An antibody Fv against a multi-ubiquitin domain-containing protein

The starting design was an antibody Fv modelled against a multi-ubiquitin domain-containing protein from Domibacillus epiphyticus. All structures and binding effects described here were computed, not measured.

Target: MITLTKNKDLNLTVVNIEEHSKEGKPVPKHNVNYKFRVDKIMVVSETRFLTGRNILIKAGLVPPDNYRLDMKLKGGSTRKIELDEEVDFATPGLERFLTLPLDQTEGTCNGTIA

Starting design: VH: EVQLVESGGGLIQPGGSLRLSCAASGFTYGNDWRSWVRQAPGKGLEWVSVITYGDEIYYADSVKGRFTISRDNSKNTLYLQMSSLRAEDTAVYYCARNWRDIILYWGQGTMVTVSS VL: DIQMTQSPFTLSASVGDRVTITCRASQSIDEDLNWYQQKPGKAPKLLIYAAVLLASGVPSRFSGSESGTDFTLTISSLQPEDFATYYCQQDESYPHTFGQGTKVEIK

Predicted structure:
Amino acid sequence: MITLTKNKDLNLTVVNIEEHSKEGKPVPKHNVNYKFRVDKIMVVSETRFLTGRNILIKAGLVPPDNYRLDMKLKGGSTRKIELDEEVDFATPGLERFLTLPLDQTEGTCNGTIA
Amino acid sequence: EVQLVESGGGLIQPGGSLRLSCAASGFTYGNDWRSWVRQAPGKGLEWVSVITYGDEIYYADSVKGRFTISRDNSKNTLYLQMSSLRAEDTAVYYCARNWRDIILYWGQGTMVTVSS
Amino acid sequence: DIQMTQSPFTLSASVGDRVTITCRASQSIDEDLNWYQQKPGKAPKLLIYAAVLLASGVPSRFSGSESGTDFTLTISSLQPEDFATYYCQQDESYPHTFGQGTKVEIK
Repeated sequence: MITLTKNKDLNLTVVNIEEHSKEGKPVPKHNVNYKFRVDKIMVVSETRFLTGRNILIKAGLVPPDNYRLDMKLKGGSTRKIELDEEVDFATPGLERFLTLPLDQTEGTCNGTIA
Repeated sequence: EVQLVESGGGLIQPGGSLRLSCAASGFTYGNDWRSWVRQAPGKGLEWVSVITYGDEIYYADSVKGRFTISRDNSKNTLYLQMSSLRAEDTAVYYCARNWRDIILYWGQGTMVTVSS
Repeated sequence: DIQMTQSPFTLSASVGDRVTITCRASQSIDEDLNWYQQKPGKAPKLLIYAAVLLASGVPSRFSGSESGTDFTLTISSLQPEDFATYYCQQDESYPHTFGQGTKVEIK
């Protein structure tokens, strides 16, 4: 269909979701790309929804099962994102994502090796 | 379990050189950064240096030009080459393993004493 | 360089007390603030990252908060193992400066 080819010639608006949330502006639900931070890395999603797993993958964190993901909302509250949970980038107040490694204590090097 | 073991500390005269080593075990992160932090006796923590996954290197102004951070990933070992040592460099030196900018694990430290 | 000013420098408290330690940045550091605990003769240990998130294995009696350039570490009910020195550290820009530390002592 030629519509997709024609739209390829147009610049899609990139919305920085953190800037919008801090300014109290709603994030558009359609026809934009979504830019957001994971830790200090800027990531762009072409879709409004991603799972926690896919957020981690887009941030270069593979395998995603090794990482904890949290979202931070305007006002300072945080919420853990499960790997199979879908995140809506148009969520009011969504600011950024934060990660930490889950398992760094596999004991083969810490004296648990027989 | 992540372990970091520093070595190479000791007594050295001002102007001398010393190389610290930090052997690491128990981790396999994809974005592994490493750093050094020091603590003078009875004093607070002072950030010294970091080497990123991509081998970008940063130093505190107090050590720039005198200290060199490096690593050997095949030996899982971090180094701090110290030269032109001064009395104010006297401290316990901690090696650290970072999750990016966050210091996630600390070694137990090695003491460097610089005095005449 | 970003200066991190901790207060108080020393705090005397009893088991069961609510303890609050503050840290002020000399300029905006976003949420890029970590808290560490250090016991005498030991290495520091990460408690809180990103101003508010508890590191793995840290008891829920620890919490962090932020307002502008003011950051707070709270221990809701002090335990015997919590007598230590606490440091904040910004990681927004190099050098990643520490606060001077707050020693929490038994009353």

Numbering runs sequentially along each chain, and binder residues are marked heavy-chain or light-chain. Heavy-chain W99, in CDR-H3, lay against the target's L61, Y67, L100 and P101 and hydrogen-bonded to its T99. Light-chain CDR-L2 covered the target's L98, while acidic binder residues paired with the target's K22, R37, K40, K72 and R96.

The first variant combined heavy-chain W99->Y + R100->I + Y105->S with light-chain E31->K. Besides W99, these positions had supplied a salt bridge to the target's D39 (R100), packing on its Q104 (Y105) and salt bridges to its K72 and R96 (E31). The set was predicted to weaken binding greatly, and no reliable pose emerged. A lysine facing basic residues may have contributed, but no replacement could be blamed individually.

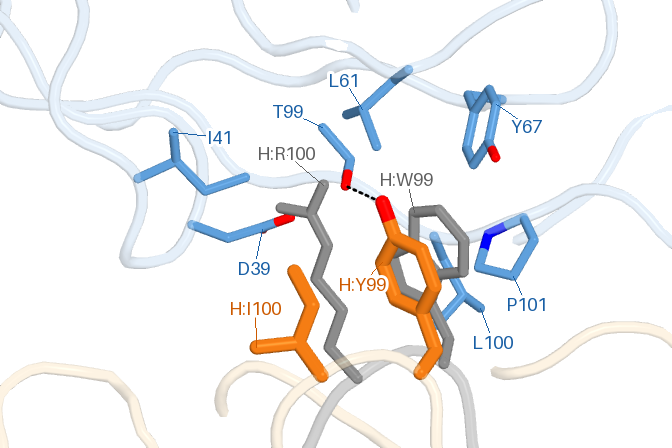
Heavy-chain W99->Y + R100->I near the target's D39, L61, Y67 and P101, with old side chains gray, new ones orange and target residues blue. Each close-up shows one of several predicted models, with close polar atoms joined by dashes; some don't hold up in repeat predictions, and the text doesn't count them.

Heavy-chain W99->L changed only the tryptophan over the target's Y67 and T99. In its presence, predicted binding appeared greatly diminished, and the model found no convincing placement. Leucine is hydrophobic but has neither a flat ring nor a side-chain hydrogen-bond donor, which this site probably needed.

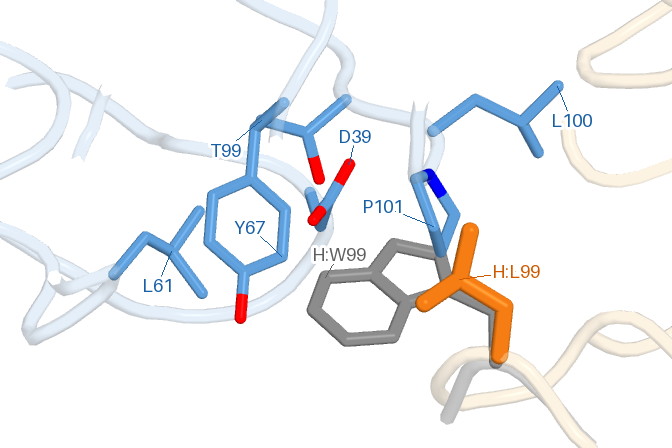
Heavy-chain W99->L, overlaid on the earlier pose, near the target's Y67, T99 and P101.

Heavy-chain D101->Y + Y105->R came with light-chain D30->Y + L53->E. The old residues had touched, respectively, the target's K40, its Q104, its K22 and R37, and its D70, T78 and L98. This variant performed far worse in prediction than the current lead, still the starting design, and its pose was uncertain. Removing salt-bridge partners and putting glutamate beside the target's D70 were both plausible causes.

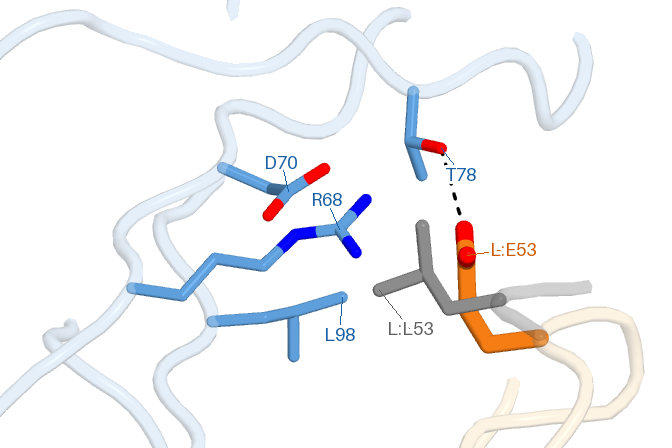
Light-chain L53->E beside the target's R68, D70, T78 and L98.

Heavy-chain G26->K + R97->L was joined to light-chain D32->Y. G26 had grazed the target's C109, R97 had no stable target contact, and D32 had bridged the target's K40 and R96. The variant was expected to come out behind the current lead and gave no dependable pose. The lost charge pairing may have mattered, as might altered heavy-chain loop shapes.

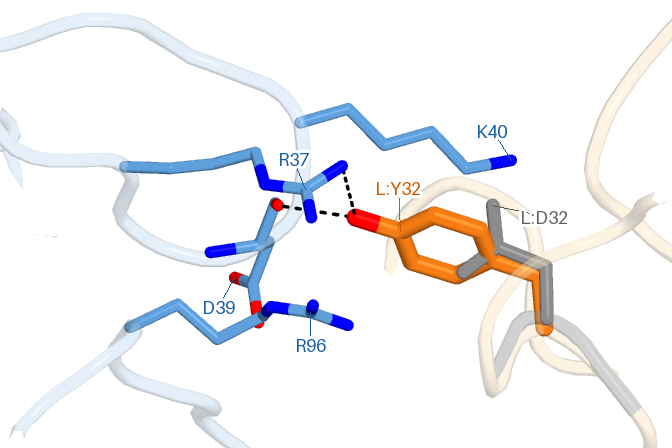
Light-chain D32->Y near the target's R37, D39, K40 and R96.

Heavy-chain Y29->N + Y105->F with light-chain D32->G replaced the tyrosines resting on the target's P101 and Q104, along with the same aspartate. The model suggested that this variant bound less strongly, without settling on a pose. Both variants lacking light-chain D32 had thus fallen behind, although neither isolated it.

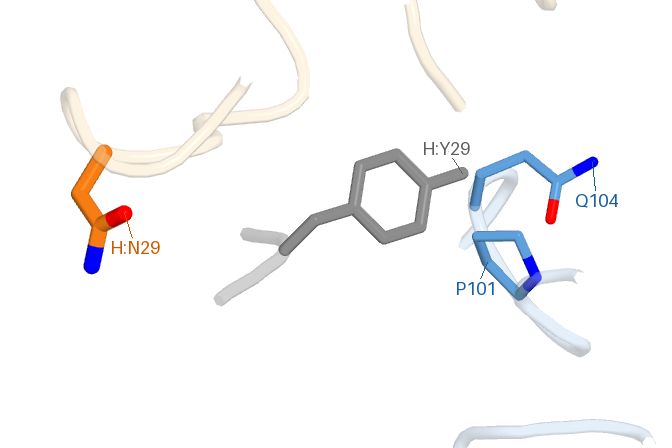
Heavy-chain Y29->N, overlaid on the earlier pose, near the target's P101 and Q104.

Heavy-chain W99->H put a smaller ring on the target's L61, Y67, L100 and P101 patch. It improved predicted binding greatly and became the current lead. Histidine gave up L61 but kept the other packing and the hydrogen bonds to T99. The pose shifted, bringing heavy-chain Y29 onto the target's N66, Y67 and L102 backbone, and easing the light-chain acids away from the target's E18 and E95. A compact ring that could still hydrogen-bond, unlike leucine, probably allowed better seating.

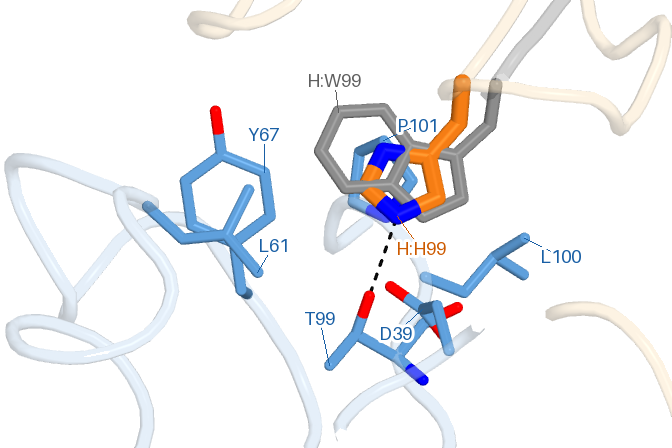
Heavy-chain W99->H among the target's D39, L61, Y67, T99, L100 and P101.

Light-chain L53->M altered the residue lying on the target's D70, T78 and L98. With it, computed binding appeared essentially unaffected. Methionine covered the same residues, suggesting that either flexible hydrophobic side chain fitted, and the lead was unchanged.

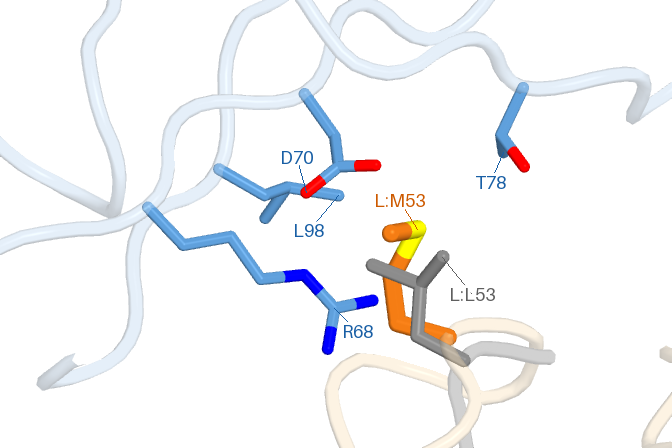
Light-chain L53->M against the target's D70, T78 and L98.

Heavy-chain N31->Y replaced an asparagine that hydrogen-bonded to the target's G60 backbone and touched its L61. The variant performed worse than the current lead in prediction. Tyrosine packed on the target's A59, G60 and L61 and bonded to the A59 backbone, but the pose moved and heavy-chain Y29 lost the target's N66 and L102. In this background, those losses may have outweighed the gain.

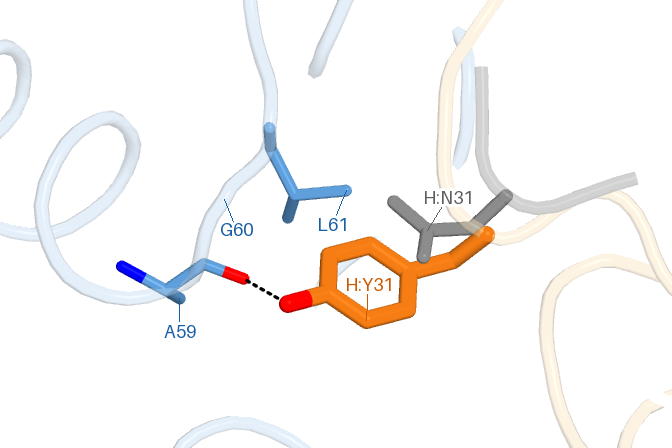
Heavy-chain N31->Y beside the target's A59, G60 and L61.

Light-chain V52->I enlarged a residue that only brushed the target's G76 and T78. It was expected to finish level with the current lead and was not kept. Isoleucine reached T78 more fully, apparently too small a gain to matter.

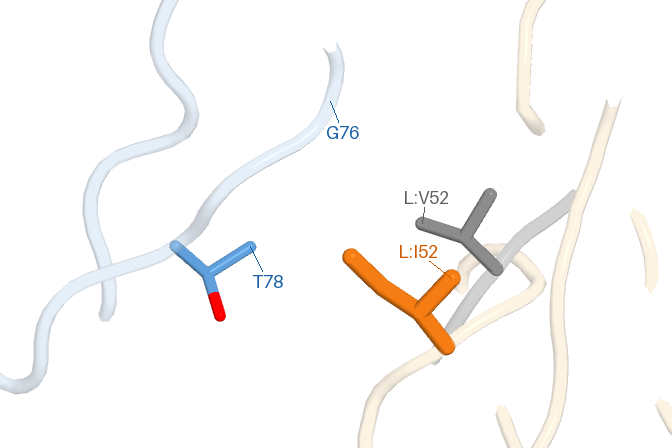
Light-chain V52->I near the target's G76 and T78.

Heavy-chain N31->Y + Y53->H + R100->M revisited the asparagine by the target's G60. Y53 had no lasting target contact, while R100 had packed on the target's D39, I41 and L61, salt-bridged D39 and bonded to the A59 backbone. This variant was predicted to bind more strongly and became the current lead. Y31 now covered the target's I41, G60 and L61 and took the A59 bond, M100 packed on D39 and I41, and H53 stayed clear. Heavy-chain H99 gained a hydrogen bond to the target's D39. Tyrosine and arginine may previously have competed for the same spot, which would explain why N31->Y alone had fallen behind.

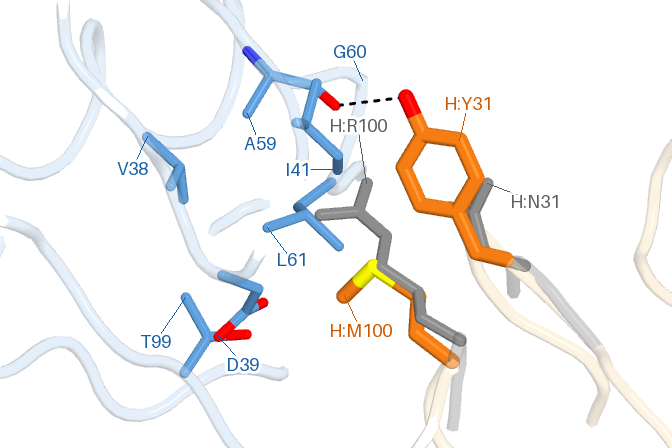
Heavy-chain R100->M + N31->Y around the target's D39, I41, A59, G60 and L61.

Heavy-chain Y29->H + Y105->F accompanied light-chain L53->P + S56->G. Y29 had packed on the target's N66 and Y67 and L53 on its D70, T78 and L98, while the others were marginal. The combination weakened predicted binding. H29 retained only N66, and P53 only L98. Thinner packing was a likely cause, though it could not be assigned to one replacement.

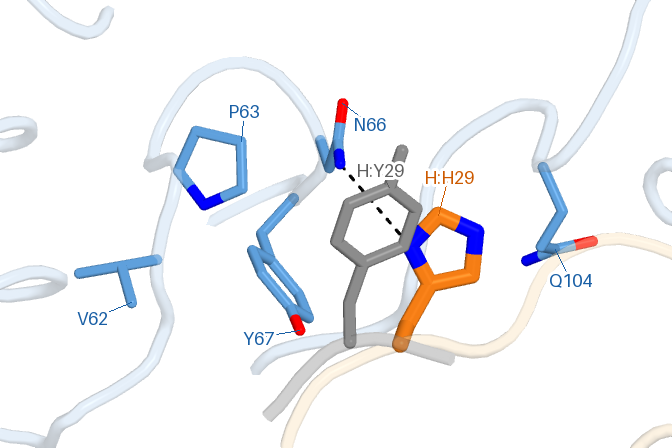
Heavy-chain Y29->H near the target's V62, P63, N66 and Y67.

Heavy-chain H99->Y + M100->N came with light-chain E92->K. H99 had bonded to the target's D39 and T99, M100 had packed on its D39 and I41, and E92 had skimmed its K40. With these replacements, modelled binding appeared sharply diminished. Y99 kept the ring packing and a bond to T99's side chain but lost those to D39 and the T99 backbone, while N100 left I41. Disrupting this central fit probably hurt, and a lysine near the target's K40 may have added to it.

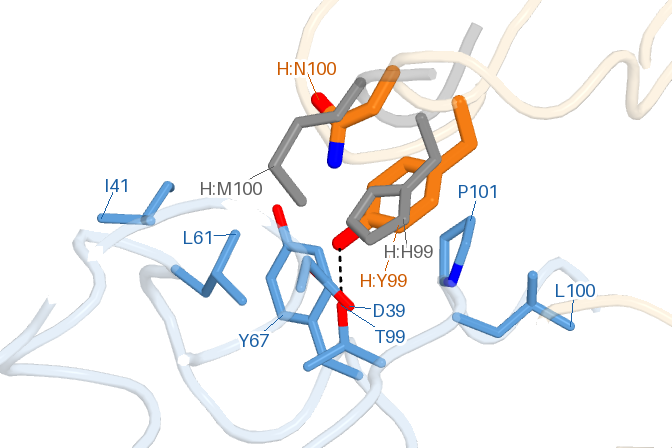
Heavy-chain H99->Y + M100->N near the target's D39, I41, Y67 and T99.

Light-chain D30->E + A50->F + L53->P + L54->K changed residues touching, respectively, the target's K22 and R37, its L98, its D70, T78 and L98, and its R68. The variant performed on par with the current lead in prediction and was not kept. E30 held only R37, P53 only L98, and K54 made no consistent contact. F50 spread over the target's D39, R96 and L98, perhaps offsetting those losses.

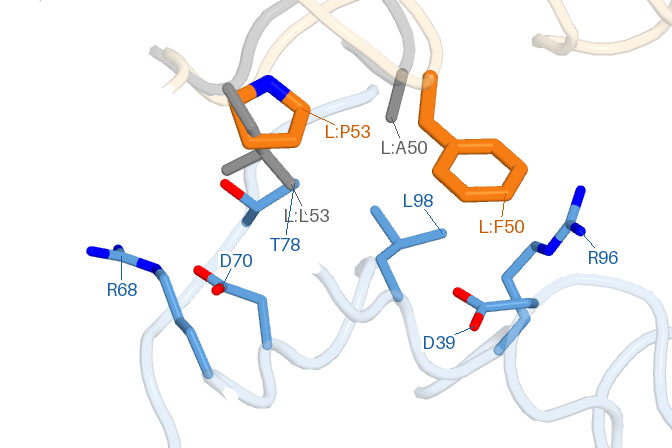
Light-chain L53->P + A50->F near the target's D39, D70, T78, R96 and L98.

Heavy-chain L104->M + Y105->F was combined with light-chain L54->F + D91->W. L104 had packed on the target's L100 and P101, Y105 was peripheral, L54 had bonded to the target's R68, and D91 had salt-bridged its K40. The variant was expected to come out level with the current lead, which stayed. M104 kept its packing, and neither phenylalanine engaged the target. W91 retained a backbone hydrogen bond to K40 and packed against it, possibly compensating for the lost charge.

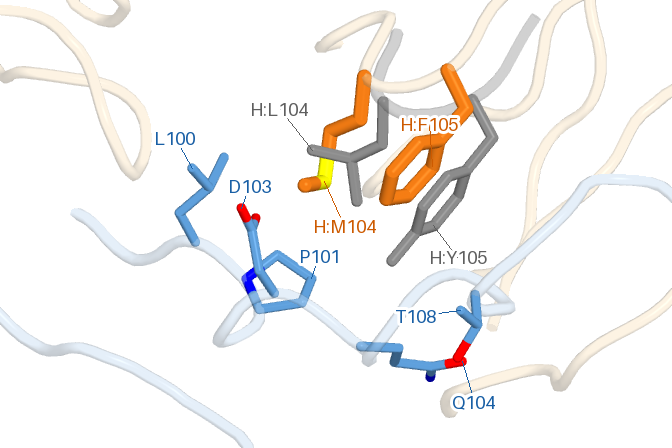
Heavy-chain L104->M + Y105->F near the target's L100, P101, Q104 and T108.

Heavy-chain Y29->F + G30->A was paired with light-chain V52->I + L53->M. Y29 had rested on the target's N66 and Y67, G30 had bonded to Y67 through its backbone, V52 had grazed the target's T78, and L53 had covered its D70, T78 and L98. This variant was predicted to bind more strongly and became the current lead. In a shifted pose, F29 lay on the target's P101, A30 added L61 while keeping its bond, I52 reached K72, and M53 kept leucine's contacts. Heavy-chain H99 lost the target's L100 and T99 backbone. The light-chain replacements had each been neutral earlier, which hinted at CDR-H1 packing without isolating it.

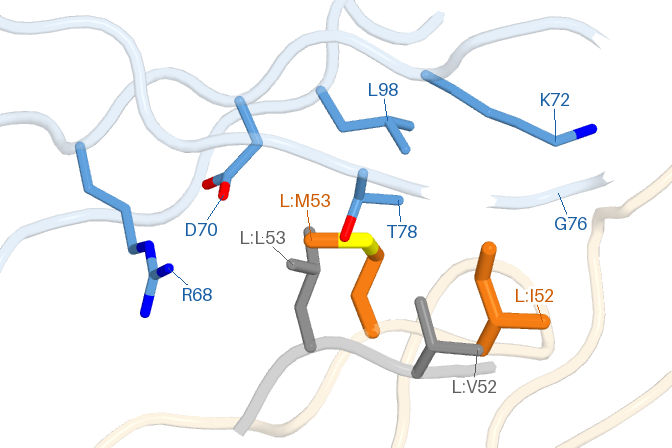
Light-chain L53->M + V52->I near the target's D70, K72, T78 and L98.

That design was the best overall, with a confidently modelled interface and predicted binding far better than the start. It carried heavy-chain Y29->F + G30->A + N31->Y + Y53->H + W99->H + R100->M and light-chain V52->I + L53->M.

Final design: VH: EVQLVESGGGLIQPGGSLRLSCAASGFTFAYDWRSWVRQAPGKGLEWVSVITHGDEIYYADSVKGRFTISRDNSKNTLYLQMSSLRAEDTAVYYCARNHMDIILYWGQGTMVTVSS VL: DIQMTQSPFTLSASVGDRVTITCRASQSIDEDLNWYQQKPGKAPKLLIYAAIMLASGVPSRFSGSESGTDFTLTISSLQPEDFATYYCQQDESYPHTFGQGTKVEIK

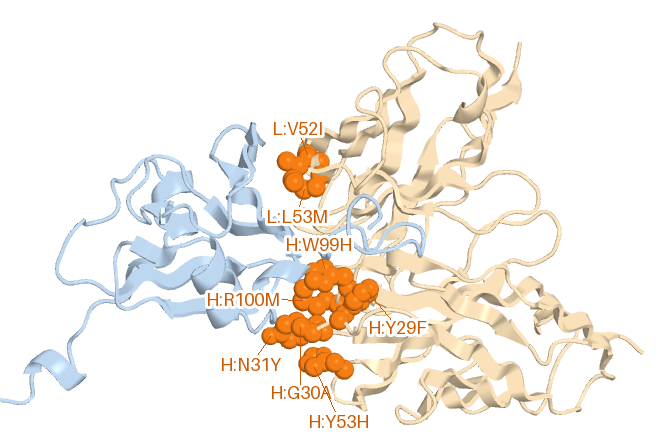
The final complex, with the target pale blue, the binder pale orange and side chains that differ from the start as orange spheres.

For this target, the predictions favored above all a compact, hydrogen-bonding ring at heavy-chain 99, with histidine reaching the target's D39, Y67, T99 and P101. Around it, they favored an aromatic at heavy-chain 29, alanine at 30, and tyrosine at 31 together with methionine at 100, covering the target's I41, L61 and P101. Leucine or methionine suited light-chain 53, over the target's L98. The leads all kept acids at heavy-chain 101 and light-chain 30, 31, 32, 66 and 91, facing the target's R37, K40, K72 and R96, although tryptophan at 91 was tolerated in one combination. The predictions argued against leucine at heavy-chain 99 and against tyrosine at heavy-chain 31 while R100 remained. On weaker evidence from combined replacements, they also disfavored tyrosine at heavy-chain 99, loss of light-chain D32, an acid beside the target's D70, and lysines facing its basic patch.